Student: The site has a proline on a loop, with glutamates and arginines nearby. What protein is this?

Tutor: It is UPF0125 protein F4029_05490 from Gammaproteobacteria, or possibly one domain of it. All structures and binding effects here are computed, not measured.

Student: The target sequence is MKVEVICATAEAVSAEILDLPEGTPLGEAVRASRFASTPAAAYAVFGKVANADRVLEDGDRIELLRELVIDPKNARRLRADDAASSRQ

The starting nanobody, numbered sequentially along its chain, is QVQLQESGGGLVQAGGSLRLSCAASRSLSGNYFMNWYRQPPGMQRELVATIFSSGNTIYADSVKGRFTISRDRARNTVYLQMNSLKPEDTGVYYCNAKVYDYARGGFDDYWGQGTQVTVSS

Folding the sequences together gives this model.
Amino acid sequence: MKVEVICATAEAVSAEILDLPEGTPLGEAVRASRFASTPAAAYAVFGKVANADRVLEDGDRIELLRELVIDPKNARRLRADDAASSRQ
Amino acid sequence: QVQLQESGGGLVQAGGSLRLSCAASRSLSGNYFMNWYRQPPGMQRELVATIFSSGNTIYADSVKGRFTISRDRARNTVYLQMNSLKPEDTGVYYCNAKVYDYARGGFDDYWGQGTQVTVSS
Repeated sequence: MKVEVICATAEAVSAEILDLPEGTPLGEAVRASRFASTPAAAYAVFGKVANADRVLEDGDRIELLRELVIDPKNARRLRADDAASSRQ
Repeated sequence: QVQLQESGGGLVQAGGSLRLSCAASRSLSGNYFMNWYRQPPGMQRELVATIFSSGNTIYADSVKGRFTISRDRARNTVYLQMNSLKPEDTGVYYCNAKVYDYARGGFDDYWGQGTQVTVSS
């Protein structure tokens, strides 16, 4: 199973393709990647927020979302944008 | 480099049990995970079980509830406990380690030589 892990900073995008066992959960994929120690506020799969327990499928793309200042309005807006993207 | 050596294979009657061992030549740390694969006669190699460095495990559907992967970090050894064995479990069992190489930016694959498991009806 091949999956992609992406971490975007203000200055660059880093990506890694991993060959992982079928049934690997998202959290283990991140732990197995070069981003294992990279701080993340959340994870997304194809732009939709996902938790560490999500079972991955071949071709999934995991994004590490950078730590955000905790503000309920910003967190709600981020979720709304993510939900809007997933309608397509 | 890591050398892997499997042991514990053999002939067993259906319903029986075996425990396979995979000894690593050194301790593993960082970003790595260990797998058991098997190759049934005349078929391609298939994943059986995985243990991540976290201790989390996954299993092929065909072995869930019957097989257990575990690790003894002090002995650098991974085990596969196989219970309620069936003739379809017959095959060569391979230990595999995937170890992340930070300098190269990818996984190095290490394979054992394999151990034969034969389950008679």

How do they meet?

Tutor: The binder's Phe33, Leu47, Thr50 and Ile58 surround that proline, Pro21. In CDR2, Phe52, Ser54 and Asn56 meet the target's Glu28, while CDR3's Tyr100 reaches its Glu16 and Arg34.

Student: What comes of N31Y with F52Y?

Tutor: The design is predicted to bind more weakly. In CDR1, Asn31 touched the target's Ala32 and hydrogen-bonded to the Ser33 backbone, while Phe52 lay against Thr24 and Glu28. No reliable pose emerges, so neither edit can be singled out.

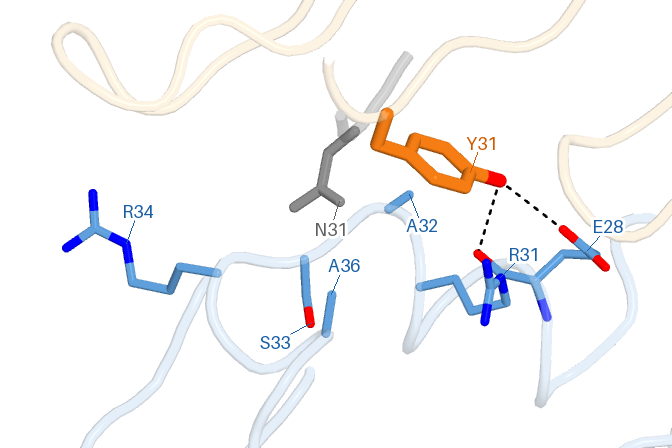
N31Y near the target's Arg31, Ala32 and Ser33, with the old side chain gray, the new one orange and target residues blue. Each close-up shows one of several predicted models, with close polar atoms joined by dashes; only those that persist from model to model count as bonds in the text.

Student: And S54D alone?

Tutor: Predicted binding is far weaker. Ser54 hydrogen-bonded to the target's Glu28. Aspartate could repel that carboxylate, though the new pose is too uncertain to tell.

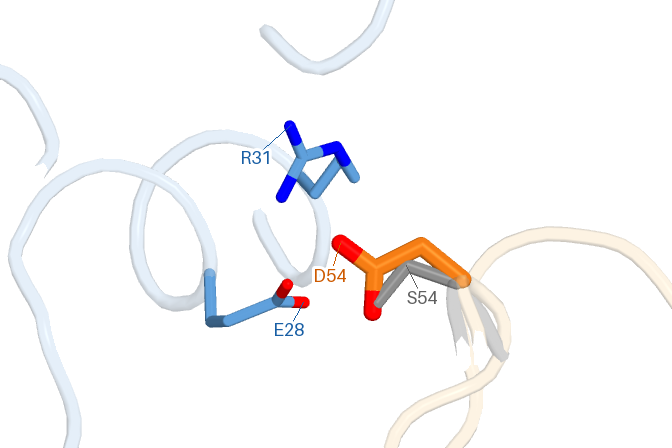
S54D overlaid on the earlier pose, beside the target's Glu28 and Arg31.

Student: What about N31F with F52Y?

Tutor: This pair is predicted to bind much more weakly. Phenylalanine lacks Asn31's hydrogen-bonding amide, and tyrosine adds a hydroxyl near the target's Thr24, but the placement is unresolved.

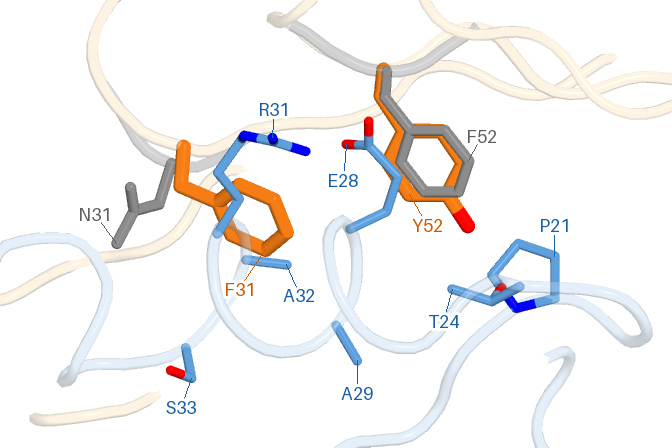
N31F and F52Y overlaid on the earlier pose, near the target's Thr24, Glu28 and Ala32.

Student: S54N with N56I?

Tutor: Expected binding is far weaker. Both original residues hydrogen-bonded to the target's Glu28, which isoleucine's side chain cannot do. That may matter, although no dependable pose shows it.

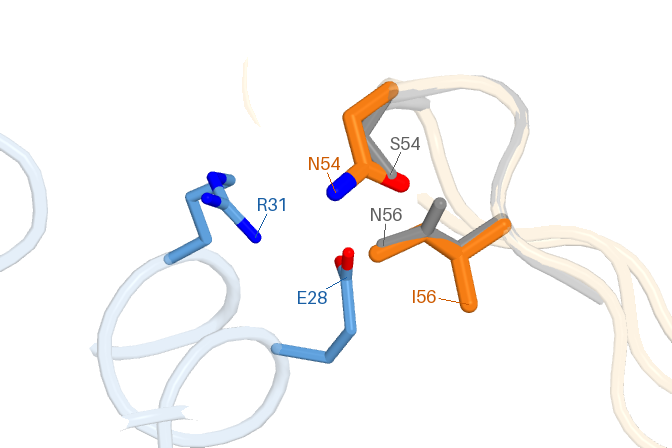
S54N and N56I overlaid on the earlier pose, by the target's Glu28 and Arg31.

Student: How does F33S with S54I fare?

Tutor: It is predicted to bind much more weakly, with no settled pose. The edits remove a CDR1 ring from the target's Leu20 and Pro21 and a hydroxyl from Glu28. Either could be costly.

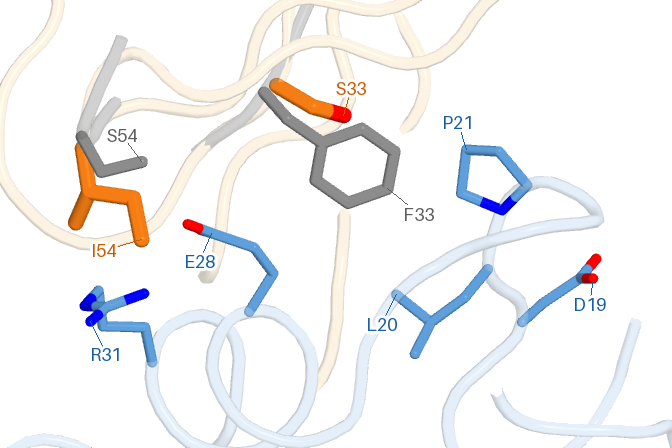
F33S and S54I overlaid on the earlier pose, near the target's Leu20, Pro21 and Glu28.

Student: And S54D with Y100R?

Tutor: This is predicted to bind more tightly and becomes the best design so far. Tyr100 hydrogen-bonded to the target's Glu16; Arg100 forms a salt bridge with it and bonds to the Ala32 backbone, despite lying near positive Arg34. Asp54 gives up serine's bond to Glu28, staying close to that like charge, and touches the target's Arg31. Since S54D alone fared badly, Arg100 seems to compensate, at least in this pairing.

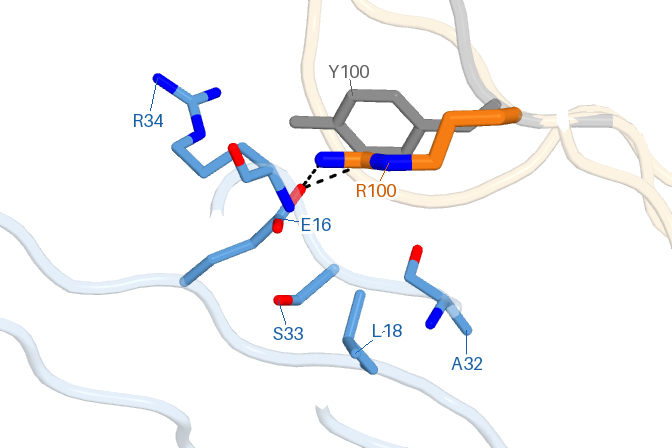
Y100R among the target's Glu16, Ala32 and Arg34.

Student: From there, what do F52Y and G105F do?

Tutor: The prediction is much weaker binding. Phe52 rested on the target's Thr24, Pro25 and Glu28, while CDR3's Gly105 only grazed Glu16. Losing glycine might restrict the loop, but no trustworthy pose explains the result.

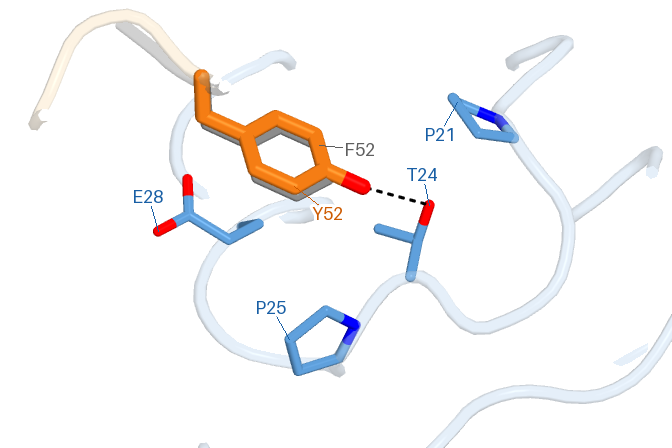
F52Y beside the target's Thr24, Pro25 and Glu28.

Student: F52L with K98N?

Tutor: That design is predicted to bind far more weakly and has no clear placement. Leucine lacks the flat ring that covered the target's Thr24 and Pro25, and asparagine removes a CDR3 positive charge that brushed Asp19.

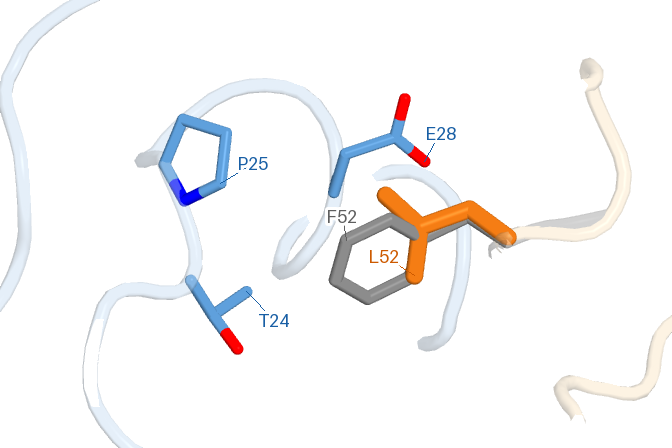
F52L overlaid on the earlier pose, by the target's Thr24, Pro25 and Glu28.

Student: What about N31Y with S53I?

Tutor: Predicted binding is tighter, so both edits carry forward. Asn31's hydrogen bond to the backbone of the target's Arg31 gives way to a ring lying against Arg31 and Ala32. CDR2's position 53 only skims Arg31 before and after. The ring's coverage of the helix is a plausible reason, but the edits are not separated.

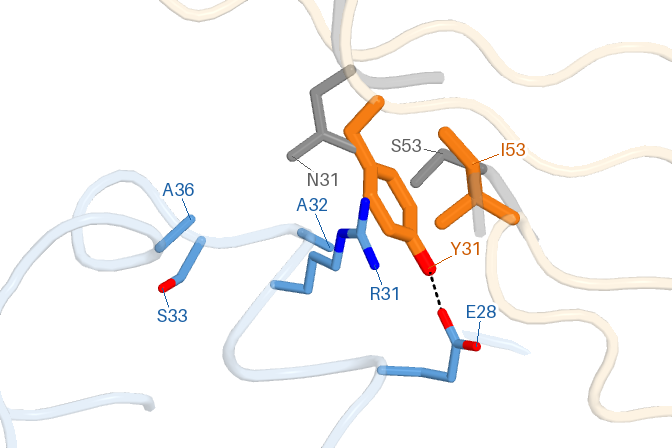
N31Y and S53I near the target's Arg31 and Ala32.

Student: And F52Y by itself?

Tutor: It is predicted to bind far more weakly than the best design so far. Tyr52 gains a hydrogen bond to the target's Thr24 and touches Pro25 instead of Pro21, while the binder's Ile58 leaves Gly23. Perhaps the hydroxyl disturbs a snug fit; an extra hydrogen bond need not help.

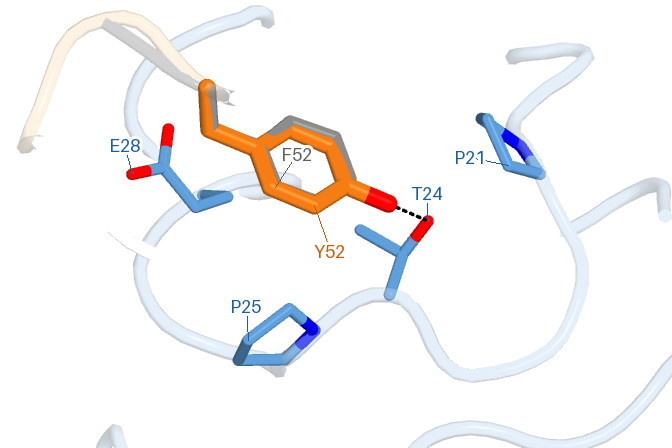
F52Y with the target's Pro21, Thr24, Pro25 and Glu28.

Student: G55N with R100T?

Tutor: Predicted binding is about unchanged, so neither is kept. Thr100 retains the bond to the target's Ala32 backbone, losing both the Glu16 salt bridge and the like charge of Arg34 nearby. CDR2's Asn55 grazes Glu28, where glycine had no steady contact. The binder's Gly106 backbone now bonds to Glu16, so gains and losses may cancel.

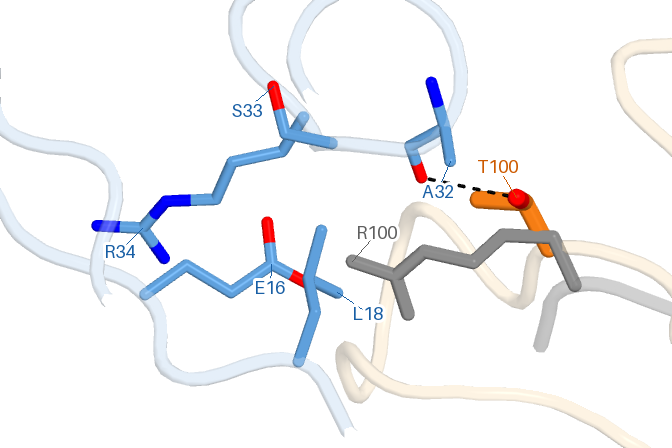
R100T near the target's Glu16, Ala32 and Arg34.

Student: What happens with F33S and F107R?

Tutor: Much weaker binding is predicted, without a reliable pose. Phe33 and CDR3's Phe107 both touched the target's Leu20, and polar replacements probably suit that nonpolar surface poorly.

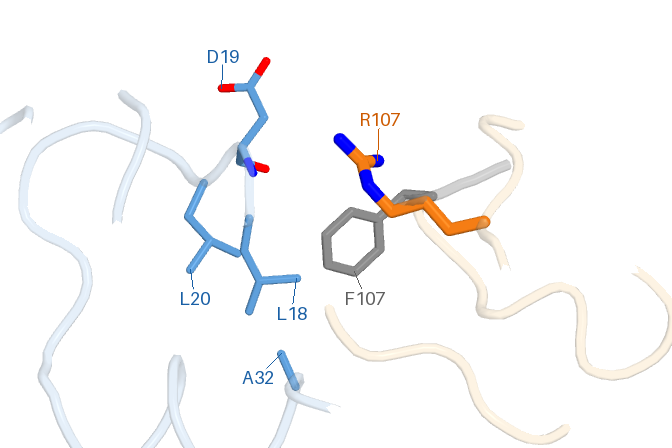
F107R overlaid on the earlier pose, near the target's Leu18, Asp19 and Leu20.

Student: F33W with Y102F?

Tutor: The pair is predicted to bind more weakly. Trp33 keeps phenylalanine's contacts with the target's Leu20 and Pro21, and in CDR3, Phe102 keeps tyrosine's Arg34 contact and adds Ser33. These contacts do not explain the decline.

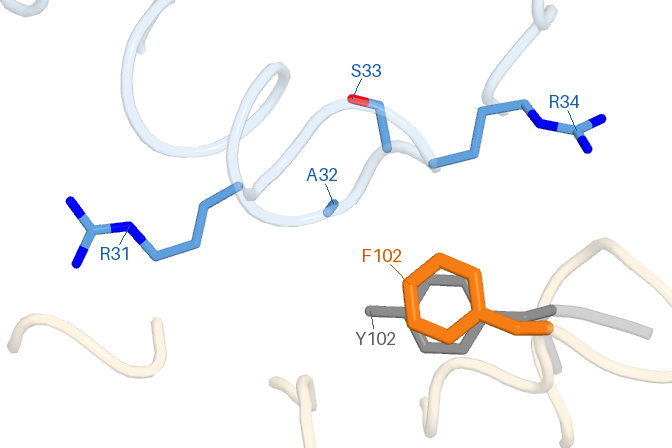
Y102F beside the target's Ser33 and Arg34.

Student: And D54R with R100L?

Tutor: Modelled binding is far weaker, and the pose is uncertain. Asp54 had by now formed a salt bridge with the target's Arg31, as Arg100 had with Glu16. Reversing one charge and removing the other would forfeit both.

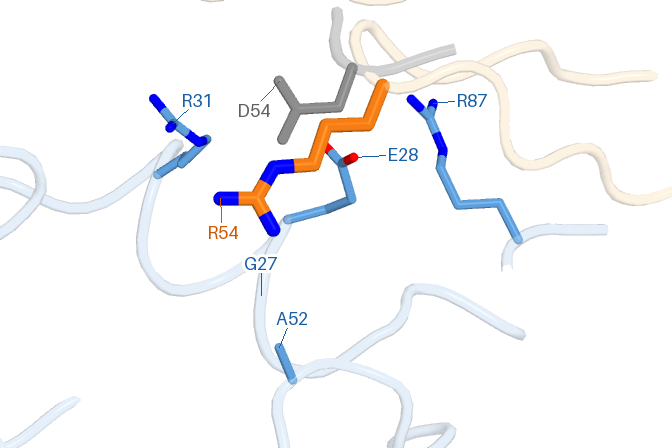
D54R near the target's Glu28 and Arg31.

Student: How about N35I with F52Y?

Tutor: This design is predicted to bind more weakly. CDR1's position 35 hardly reaches the target's Pro21 with either residue, and Tyr52 again bonds to Thr24. The loss is smaller than with F52Y alone, for no visible reason.

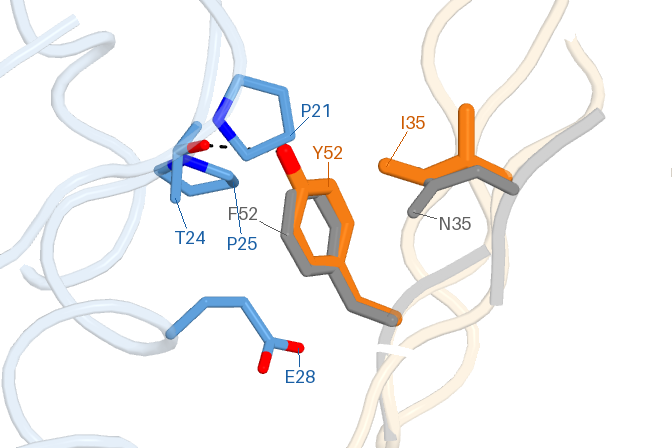
N35I and F52Y near the target's Pro21, Thr24 and Pro25.

Student: What does F33I do?

Tutor: It is predicted to bind more tightly, giving a new best design so far. Ile33 keeps the target's Pro21 but lets go of Leu20. The binder's Lys98 gains a hydrogen bond to the Asp19 backbone and framework Leu47 reaches Glu22, while Arg100 loses its Ala32 bond and Tyr102 leaves Arg34. A smaller nonpolar side chain may let its neighbours settle closer to the proline loop.

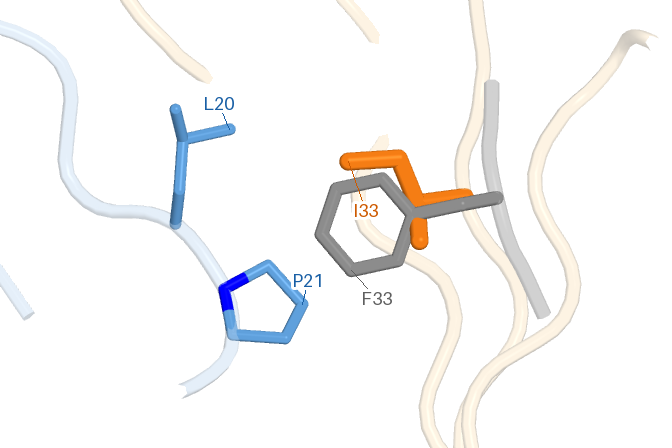
F33I beside the target's Leu20 and Pro21.

Student: Y31N with K98V?

Tutor: The prediction is far weaker binding, with no settled placement. The edits remove the ring from the target's Arg31 and Ala32 and the amine that could bond to Asp19's backbone. Their shares are unknown.

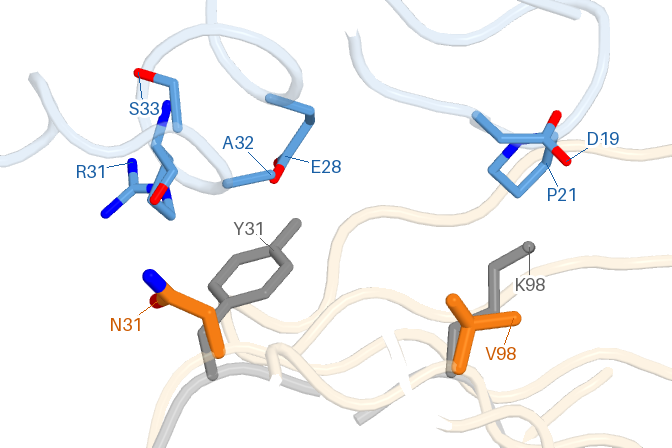
Y31N and K98V overlaid on the earlier pose, near the target's Asp19, Arg31 and Ala32.

Student: And Y31F with F52D?

Tutor: These are predicted to bind much more weakly. Phe31 keeps a ring, whereas Asp52 replaces one with a negative charge near the target's Glu28. That seems the likelier problem, but no firm pose confirms it.

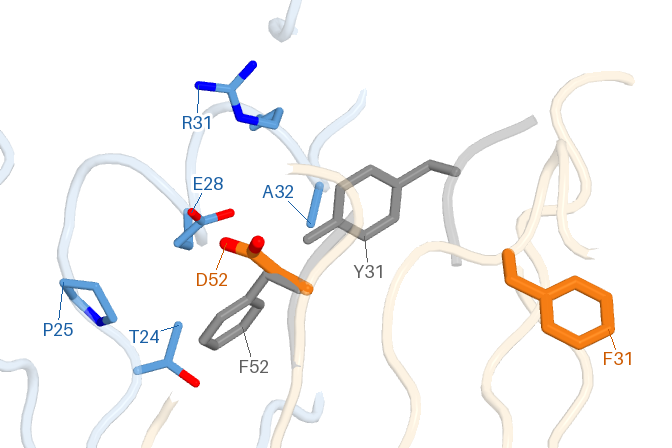
Y31F and F52D overlaid on the earlier pose, near the target's Thr24, Glu28 and Arg31.

Student: Which design is best overall?

Tutor: The one carrying N31Y, F33I, S53I, S54D and Y100R. It is predicted to bind far more tightly than the start, with moderate confidence in its interface.

Its sequence is QVQLQESGGGLVQAGGSLRLSCAASRSLSGYYIMNWYRQPPGMQRELVATIFIDGNTIYADSVKGRFTISRDRARNTVYLQMNSLKPEDTGVYYCNAKVRDYARGGFDDYWGQGTQVTVSS

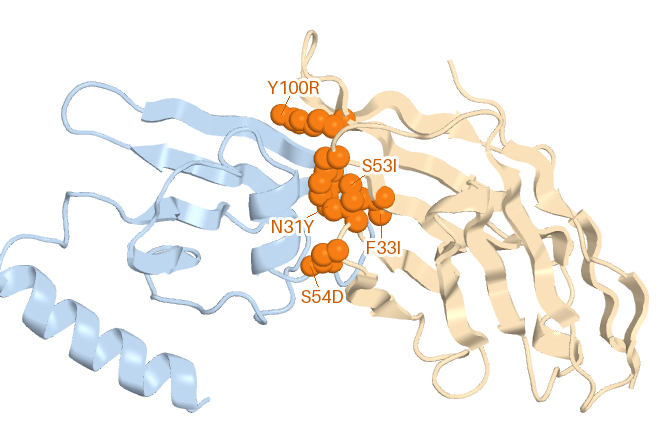
The final complex, with the target pale blue, the binder pale orange and side chains that differ from the start as orange spheres.

Student: So what does this target want?

Tutor: The predictions favor close cover of its Pro21 by the binder's Ile33, Leu47 and Thr50, with isoleucine preferred to phenylalanine at 33. They favor binder rings at three places: Phe52 against Thr24, Pro25 and Glu28, Tyr31 against Arg31 and Ala32, and Phe107 against Leu18 and Leu20. Polar support comes from the binder's Lys98 at the Asp19 backbone and from two salt bridges, Asp54 to the target's Arg31 and Arg100 to its Glu16, though threonine at 100 does about as well alongside G55N.

The predictions argue against tyrosine at 52, and against S54D alone in the starting design. Other replacements for Phe52 or Lys98, and serine at 33, also look risky, although that evidence comes only from paired edits.